Interviewer: What is the target, and where does the binder sit?

Designer: It is disulfide bond formation protein A from Bacillus phage SPbeta. The binder, a nanobody, covers a loop running into a helix, plus a neighboring acidic loop.

Interviewer: The target sequence is: SEKPFYNDINLTQYQKEVDSKKPKFIYVYETSCPPCQEIKPELNEVIKKEKLKVQALNIEEKENYNTEFLDKYNLNKTPTILYYKDGKEKDRLEGYRSASQIEKFFDKNGDR

The starting nanobody is: EVQLVESGGGLVQAGGSLRLSCVASGIDFEPATLAWYRQPPGNERDWVATIHRDRTYYADSVKGRFTVSRDNAKNTLYLQMNSLEPEDTATYYCWDRYNRIWGQGTLVTVSS

Folding the sequences together gives this model.
């Protein structure tokens, strides 16, 4: 299988990314989730093409499954791509999306 | 009480076949998203396959050799494993994504 072009992080790292107040894209997923499996080649294509840095939280992992944290950031629907800026969520994409839709999301919200 | 009970593991020669079963109780089986994972000796659990209704998804390492299926009348999830290789040696677990419940596992040993 193709190696993903996103980096897995844990809850502590997620909080640090948000607290940095820098523009960040974060991808939230579950390995066994059907639309997560469907979106993976689409997302990888865009990250590779655009040479983006995307951090990823796999909430299927026990260490990353904290209901209070997930509710705080509204992360219970997967797959979800979020854009944070100035320590706040500015935009998100929920559910399966094509490479074209993902690319438009990154272009709209990038640090460009 | 939600329970998942795997069975069907055993010792098999390389190139052989086995069918694993996972009987579920206490869940709404028909709409469930169910998965097989495996944990090779001394390693982390790896995703193998997911089924949701009529949709199936497979890890690249098992595509074409393994088939996930289900029988709603028996509340049973199956994994048909063909062309087994020594690298398929692992404890196999079923996973109910919604309830986040594992079975106890069933050991498959593939000898060369």
């Amino acid at each position: 299988s193709e190696k993903p072009f996103y980096n897995d992080i844990n809850l502590t790292q997620y909080q640090k990314e948000v607290d940095s107040k820098k523009p960040k894209f974060i991808y939230v997923y579950e390995t066994s989730c059907p639309p997560c499996q469907e979106i993976k080649p689409e997302l990888n294509e865009v990250i590779k093409k655009e040479k983006l840095k995307v951090q990823a939280l796999n909430i299927e992992e026990k260490e990353n499954y904290n209901t209070e944290f997930l509710d705080k950031y509204n992360l219970n629907k997967t797959p979800t791509i979020l854009y944070y800026k100035d320590g706040k969520e500015k935009d998100r994409l929920e559910g399966y999306r094509s490479a074209s839709q993902i690319e438009k999301f990154f272009d709209k919200n990038g640090d460009r | 009480e939600v329970q998942l009970v795997e069975s069907g593991g055993g010792l098999v020669q390389a190139g052989g076949s086995l069918r694993l079963s996972c009987v579920a109780s206490g869940i709404d089986f028909e709409p469930a998203t169910l998965a097989w994972y495996r944990q090779p000796p001394g390693n982390e659990r790896d995703w193998v396959a997911t089924i949701h209704r009529d949709r199936t998804y497979y890890a690249d390492s098992v595509k074409g050799r393994f088939t996930v299926s289900r029988d709603n009348a028996k509340n049973t999830l199956y994994l048909q494993m063909n062309s087994l290789e020594p690298e398929d040696t692992a404890t196999y677990y079923c996973w109910d994504r919604y309830n986040r419940i594992w079975g106890q596992g069933t050991l498959v040993t593939v000898s060369s």

How should we read the results?

Designer: Every structure and outcome here is computed, with nothing measured. Numbering is sequential along each chain, without an antibody scheme. Mutated residues are the nanobody's, and the partners they touch are the target's. Each candidate is made from and compared with the best design so far, the template.

Interviewer: Take T33->W + H52->F + R100->W. What do the original residues touch?

Designer: T33 in CDR1 and H52 in CDR2 rest against P34. R100 in CDR3 hydrogen-bonds to the backbone of I59 and E60 and leans on Y65. Predicted affinity falls sharply, with no reliable pose. Tryptophan probably cannot reproduce arginine's bonds, and may crowd P34.

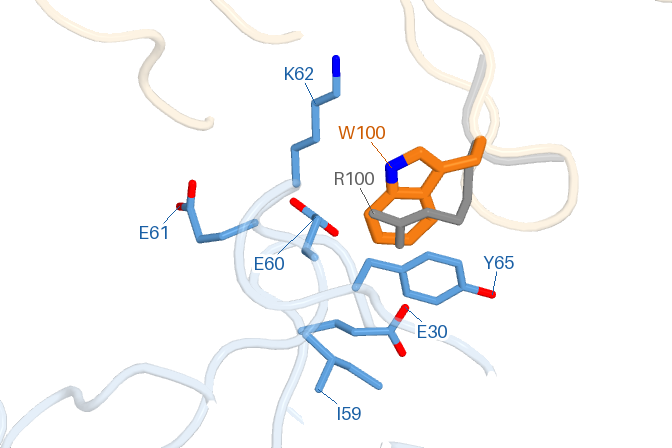
R100->W overlaid on the template's pose near target I59, E60 and Y65, with the old side chain gray, the new orange and the target blue. These views use one predicted model apiece and draw its polar contacts as dashes; the discussion ignores those that don't recur across predictions.

Interviewer: And R55->Y + Y57->W + R100->G?

Designer: In CDR2, R55 forms a salt bridge with E38, while Y57 lies against P34, Q37 and E38, hydrogen-bonding to the last. R100 grips the acidic loop. The set is predicted to destabilize the complex severely, leaving the pose uncertain. Losing two positive charges beside glutamates is a plausible cause.

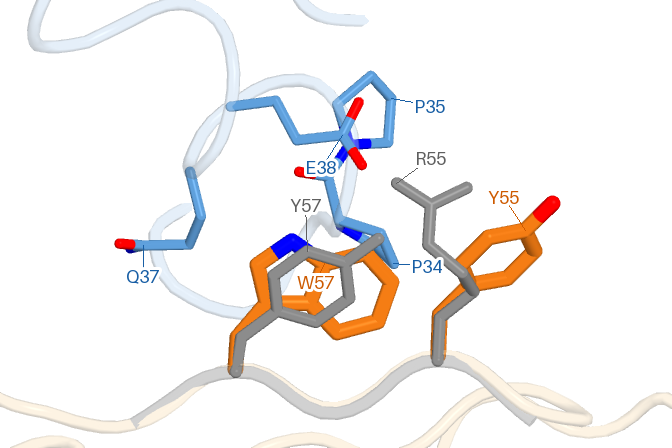
Y57->W and R55->Y overlaid on the template's pose near target P34, Q37 and E38.

Interviewer: What about T50->I + Y57->T + R97->K?

Designer: T50 in CDR2 bonds to the S32 backbone and touches P34, and Y57 covers the helix. R97 in CDR3 pairs with E30, contacts C33 and bonds to T78. Predicted affinity falls steeply, and no clear arrangement emerges. Isoleucine lacks threonine's hydroxyl, and T57 probably covers too little.

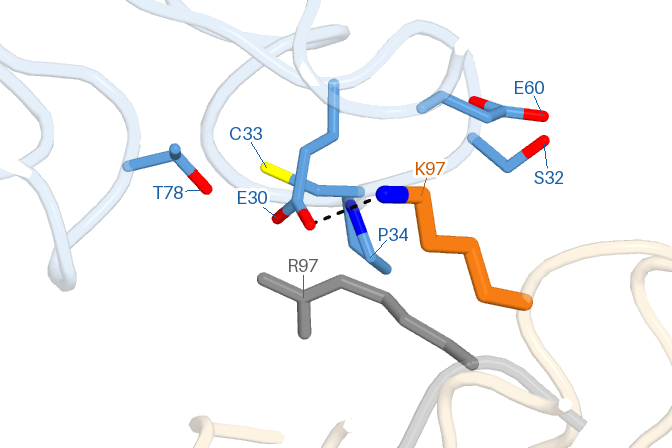
R97->K near target E30, C33 and T78.

Interviewer: Suppose we take A35->N + Y57->L + R97->Y?

Designer: A35 in CDR1 only grazes S32, Y57 meets the helix, and R97 pairs with E30. There is a large fall in predicted affinity, without a dependable pose. Asparagine may be cramped, or leucine a poor substitute for a flat ring.

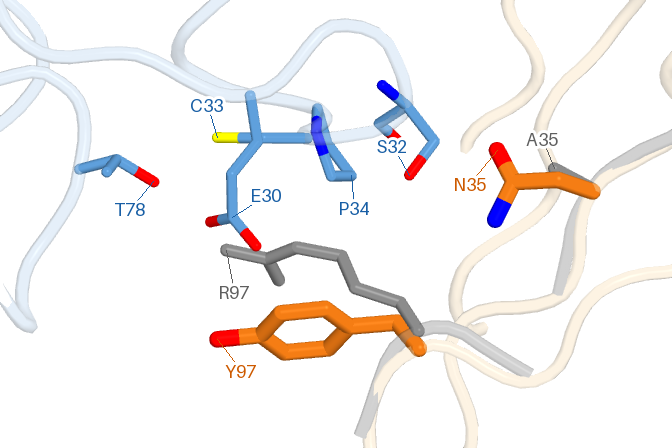
R97->Y and A35->N overlaid on the template's pose near target E30, S32 and C33.

Interviewer: How about R55->G + Y57->F + R97->N?

Designer: R55 and Y57 both bond to E38, and R97 to E30. This is predicted to destabilize the complex greatly, and the placement is unresolved. Stripping E38 of both polar partners may be too costly.

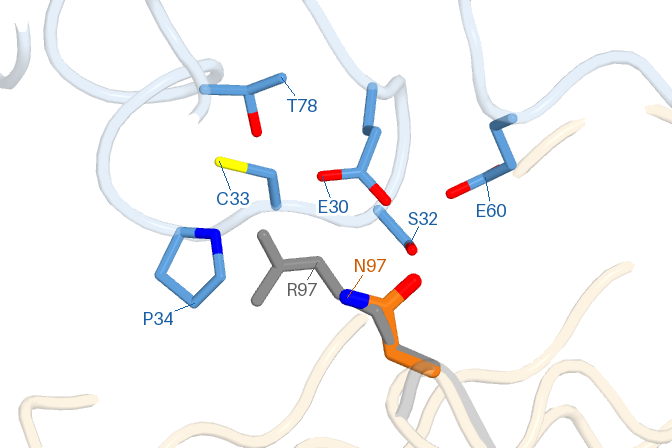
R97->N overlaid on the template's pose near target E30, C33 and T78.

Interviewer: And D54->L + Y57->F + R97->H?

Designer: D54 in CDR2 has no lasting partner, while Y57 bonds to E38 and R97 to E30. Predicted affinity falls a long way. With no trustworthy pose, the cause is unclear.

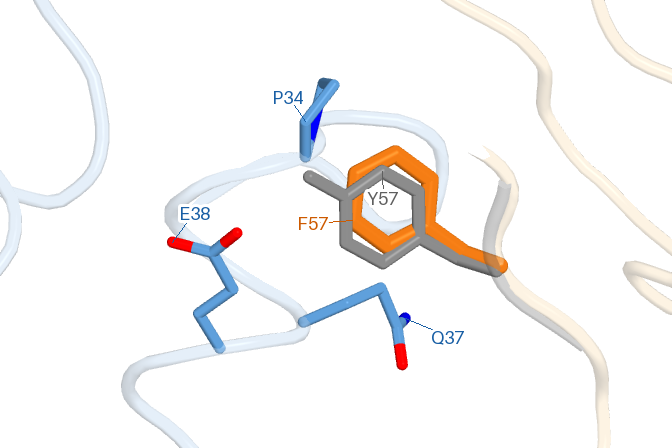
Y57->F overlaid on the template's pose near target P34, Q37 and E38.

Interviewer: What happens with H52->N + R55->K + Y57->S?

Designer: The original residues hold the helix from P34 to E38. The candidate is predicted to destabilize the complex heavily and finds no convincing position. Lysine preserves the charge, so losing two rings around P34 seems the likelier problem.

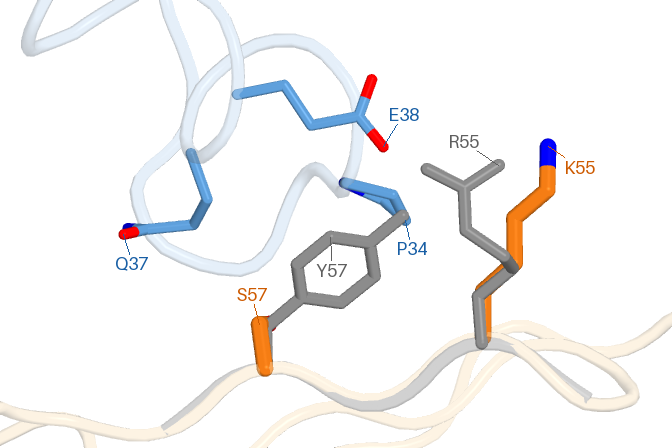
Y57->S and R55->K overlaid on the template's pose near target P34, Q37 and E38.

Interviewer: Consider T50->Y + Y57->F + R100->E.

Designer: T50 bonds to S32, Y57 to E38, and R100 to the acidic loop. Predicted affinity falls drastically, with no firm pose. Tyrosine may be too bulky at 50, and the target's E60 could repel glutamate.

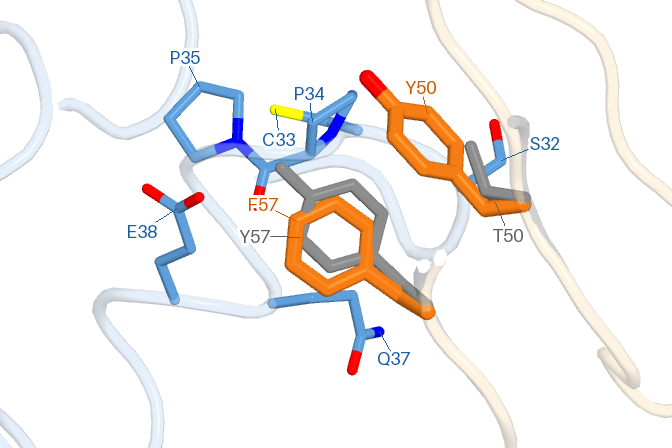
Y57->F and T50->Y overlaid on the template's pose near target S32, P34 and E38.

Interviewer: And R55->K + Y57->F + Y58->F?

Designer: R55 and Y57 share E38, while Y58 in CDR2 makes no steady contact. Predicted affinity rises, and this becomes the template. K55 keeps the salt bridge, and F57 keeps the packing without the hydrogen bond. The hydroxyl is therefore dispensable here, but the contacts do not explain the gain.

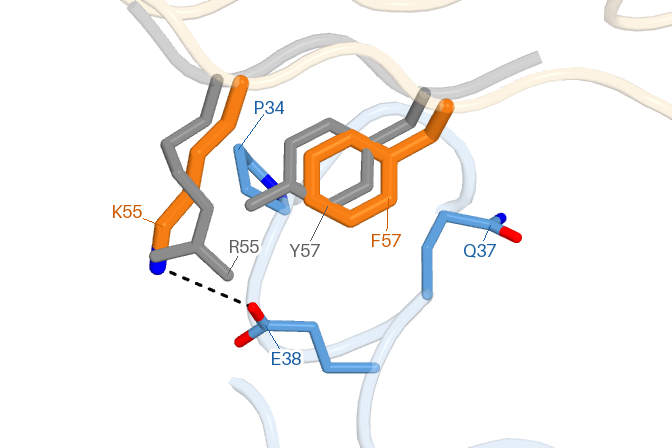
Y57->F and R55->K near target P34, Q37 and E38.

Interviewer: What of T33->W + F57->M + R100->S?

Designer: T33 touches P34, F57 covers the helix, and R100 holds the acidic loop. Together they are predicted to destabilize the complex badly, with the pose in doubt. Serine is probably too short to replace arginine, though either other mutation could contribute.

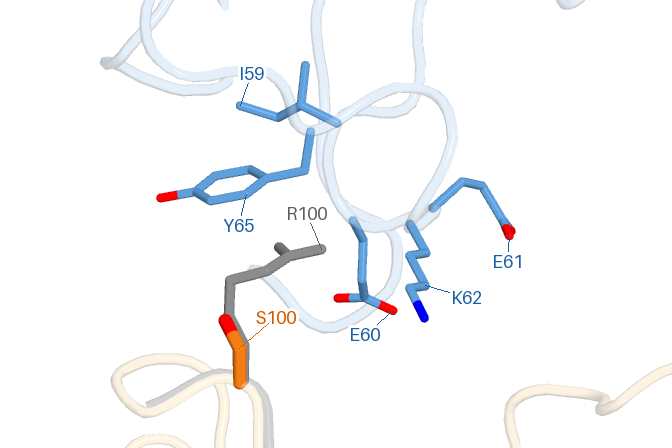
R100->S overlaid on the template's pose near target I59, E60 and Y65.

Interviewer: Then H52->Y + R53->G + F57->Y?

Designer: H52 and F57 both meet P34, and R53 in CDR2 has no regular partner. The combination is predicted to stabilize the complex, so all three enter the template. Y52 rests on P34, Y57 regains its bond to E38, and G53 stays out of contact. Aromatic rings suit proline, which may help alongside the restored bond.

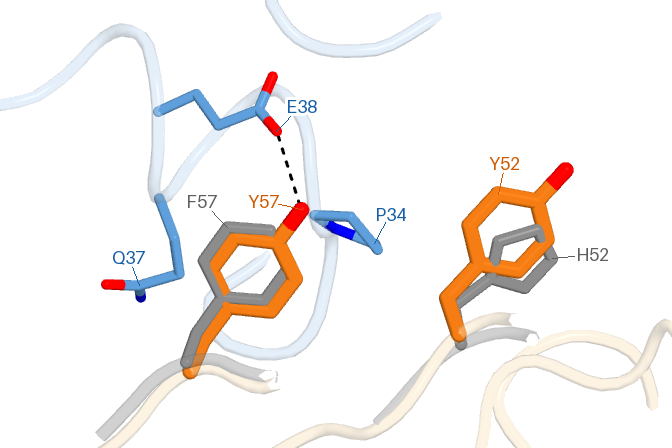
F57->Y and H52->Y near target P34, Q37 and E38.

Interviewer: How does D54->E + R97->L + Y98->R fare?

Designer: R97 pairs with E30 and touches C33, while D54 and CDR3's Y98 lack steady contacts. Predicted affinity rises, making this the template. L97 gives up the salt bridge but nestles against C33 and E60, and the nanobody's W95 gains a hydrogen bond to E60. Snug packing may outweigh the charge pair, although E54 and R98, still without partners, could matter too.

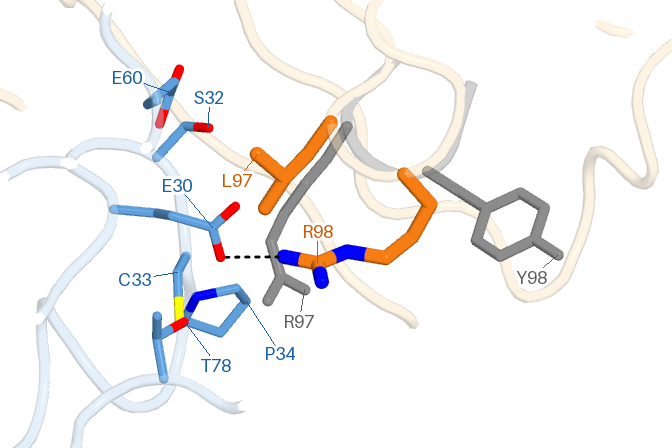
R97->L and Y98->R near target E30, C33 and E60.

Interviewer: And Y57->L + R98->I + R100->E?

Designer: Y57 covers the helix, R98 has no stable partner, and R100 bonds to the acidic loop. Predicted affinity falls sharply, and no credible pose remains. Making CDR3 more negative probably suits this acidic surface poorly, and the ring at 57 goes too.

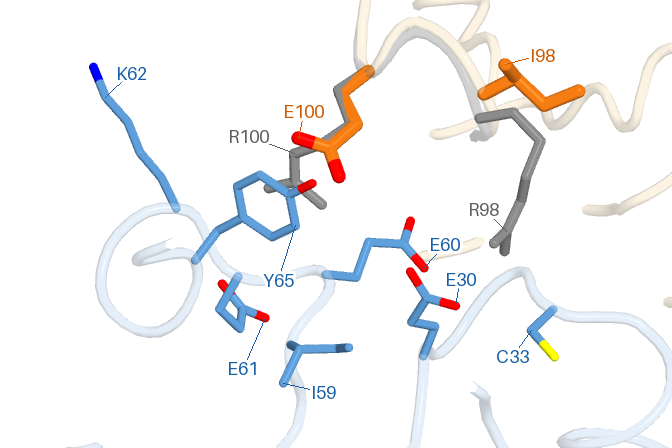
R100->E and R98->I overlaid on the template's pose near target E30, E60 and Y65.

Interviewer: What about T50->V + W95->P + R100->L?

Designer: T50 bonds to S32, W95 in CDR3 to S32 and E60, and R100 to the I59 and E60 backbone. The result is predicted to destabilize the complex severely, leaving its geometry uncertain. None of the new side chains can hydrogen-bond, a likely reason.

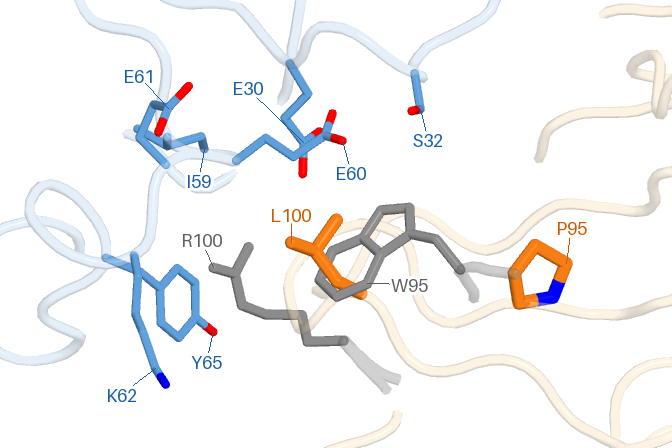
R100->L and W95->P near target S32, I59 and E60.

Interviewer: Take Y52->D + K55->R + Y57->F.

Designer: Y52 sits against P34, while K55 and Y57 bond to E38. The fall in predicted affinity is large, with no reliable placement. R55 and F57 have each appeared in a template, so suspicion rests on aspartate, which offers proline little packing surface.

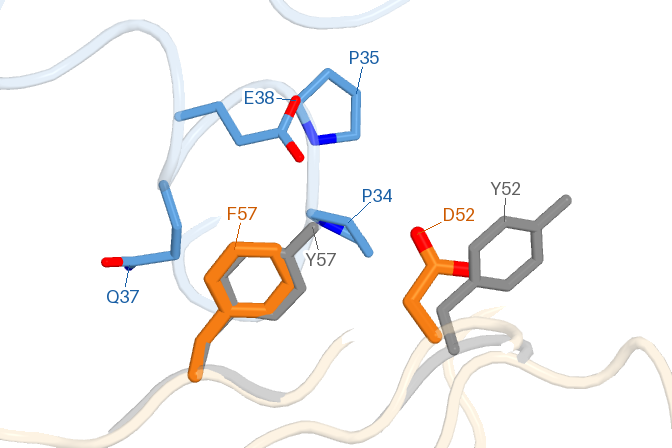
Y57->F and Y52->D overlaid on the template's pose near target P34, Q37 and E38.

Interviewer: And L97->K + R98->K + R100->I?

Designer: L97 touches C33 and E60, R98 nothing consistently, and R100 the acidic loop. Predicted affinity falls steeply, and the pose is unsettled. Losing R100's backbone bonds may again be responsible.

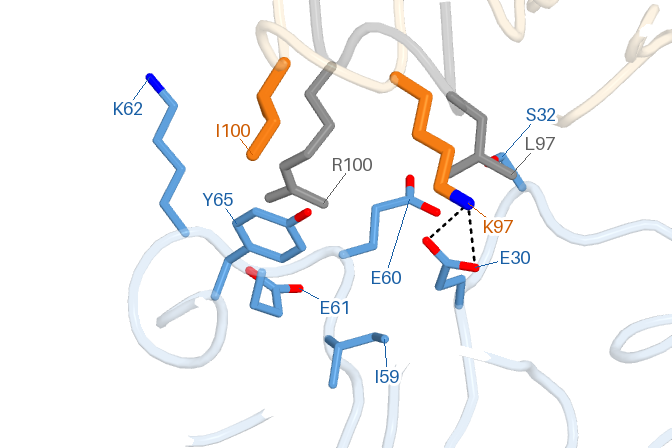
R100->I and L97->K near target E30, I59 and E60.

Interviewer: How about G53->K + K55->R + R98->Y?

Designer: Only K55 has a steady partner, E38. The set is predicted to destabilize the complex. R55 keeps that salt bridge, K53 and Y98 make no lasting contact, and the nanobody's R100 even gains a salt bridge to E30. The contacts do not account for the loss.

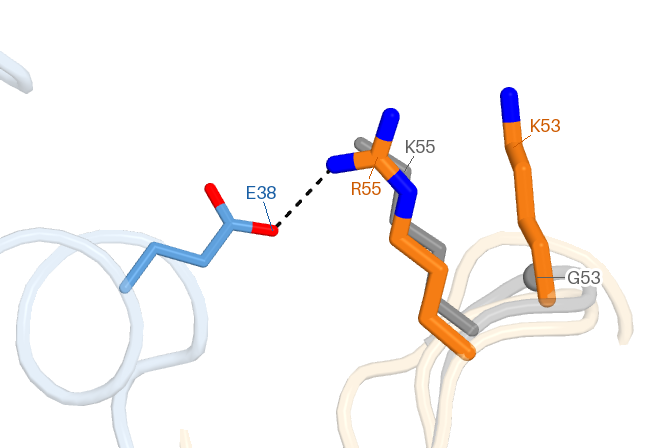
K55->R and G53->K with target E38.

Interviewer: And Y52->H + L97->R + R98->Y?

Designer: Y52 meets P34, L97 meets C33 and E60, and R98 has no steady partner. Predicted affinity falls. H52 still touches P34, Y98 remains out of contact, and R97 recovers the E30 salt bridge, but the nanobody's W95 loses its bond to E60. That bond may matter more than the bridge, though the mutations cannot be separated.

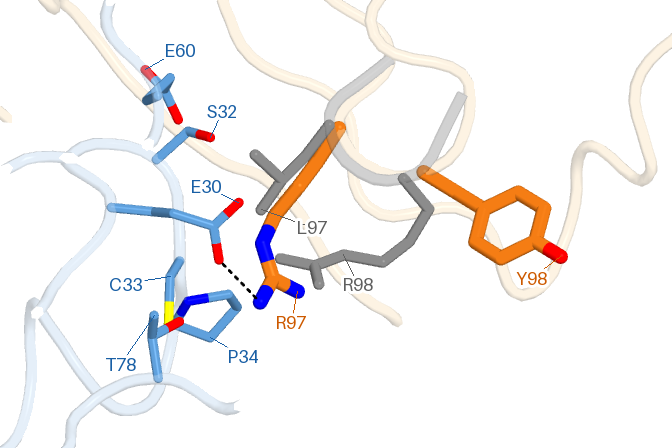
L97->R and R98->Y near target E30, C33 and E60.

Interviewer: Which design comes out best?

Designer: The template carrying H52->Y + R53->G + D54->E + R55->K + Y58->F + R97->L + Y98->R. Its predicted affinity is far above the starting design's, with a confidently modelled interface.

Its sequence is: EVQLVESGGGLVQAGGSLRLSCVASGIDFEPATLAWYRQPPGNERDWVATIYGEKTYFADSVKGRFTVSRDNAKNTLYLQMNSLEPEDTATYYCWDLRNRIWGQGTLVTVSS

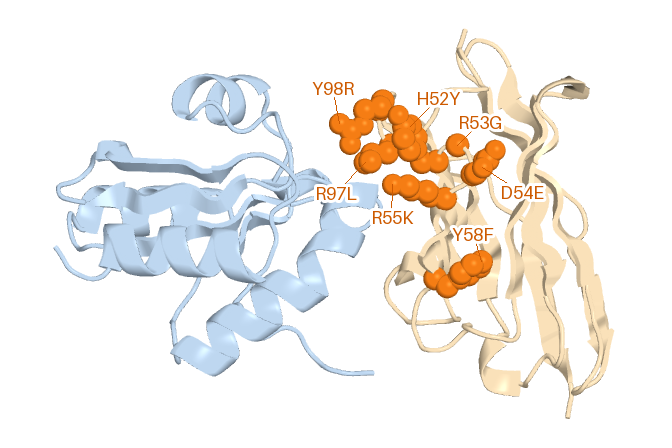
The final complex, with the target pale blue, the binder pale orange and the changed side chains as orange spheres.

Interviewer: So what does this target want from a binder?

Designer: The predictions favor aromatic rings at nanobody positions 52 and 57 against the target's P34, and a positive residue at 55 for E38. They favor small threonines at 33 and 50, the latter bonding to the S32 backbone. In CDR3, they favor W95 bonding to S32 and E60, leucine at 97 against C33, and R100 holding the I59 and E60 backbone. The framework contributes Y37, bonding to the target's E60, and W47, lying against the target's T31, S32 and Q37.

They argue against replacing R100, putting a nonaromatic residue at 57, or adding bulk at 33 or 50. Every such candidate fares far worse, although each carries other mutations that may share the blame.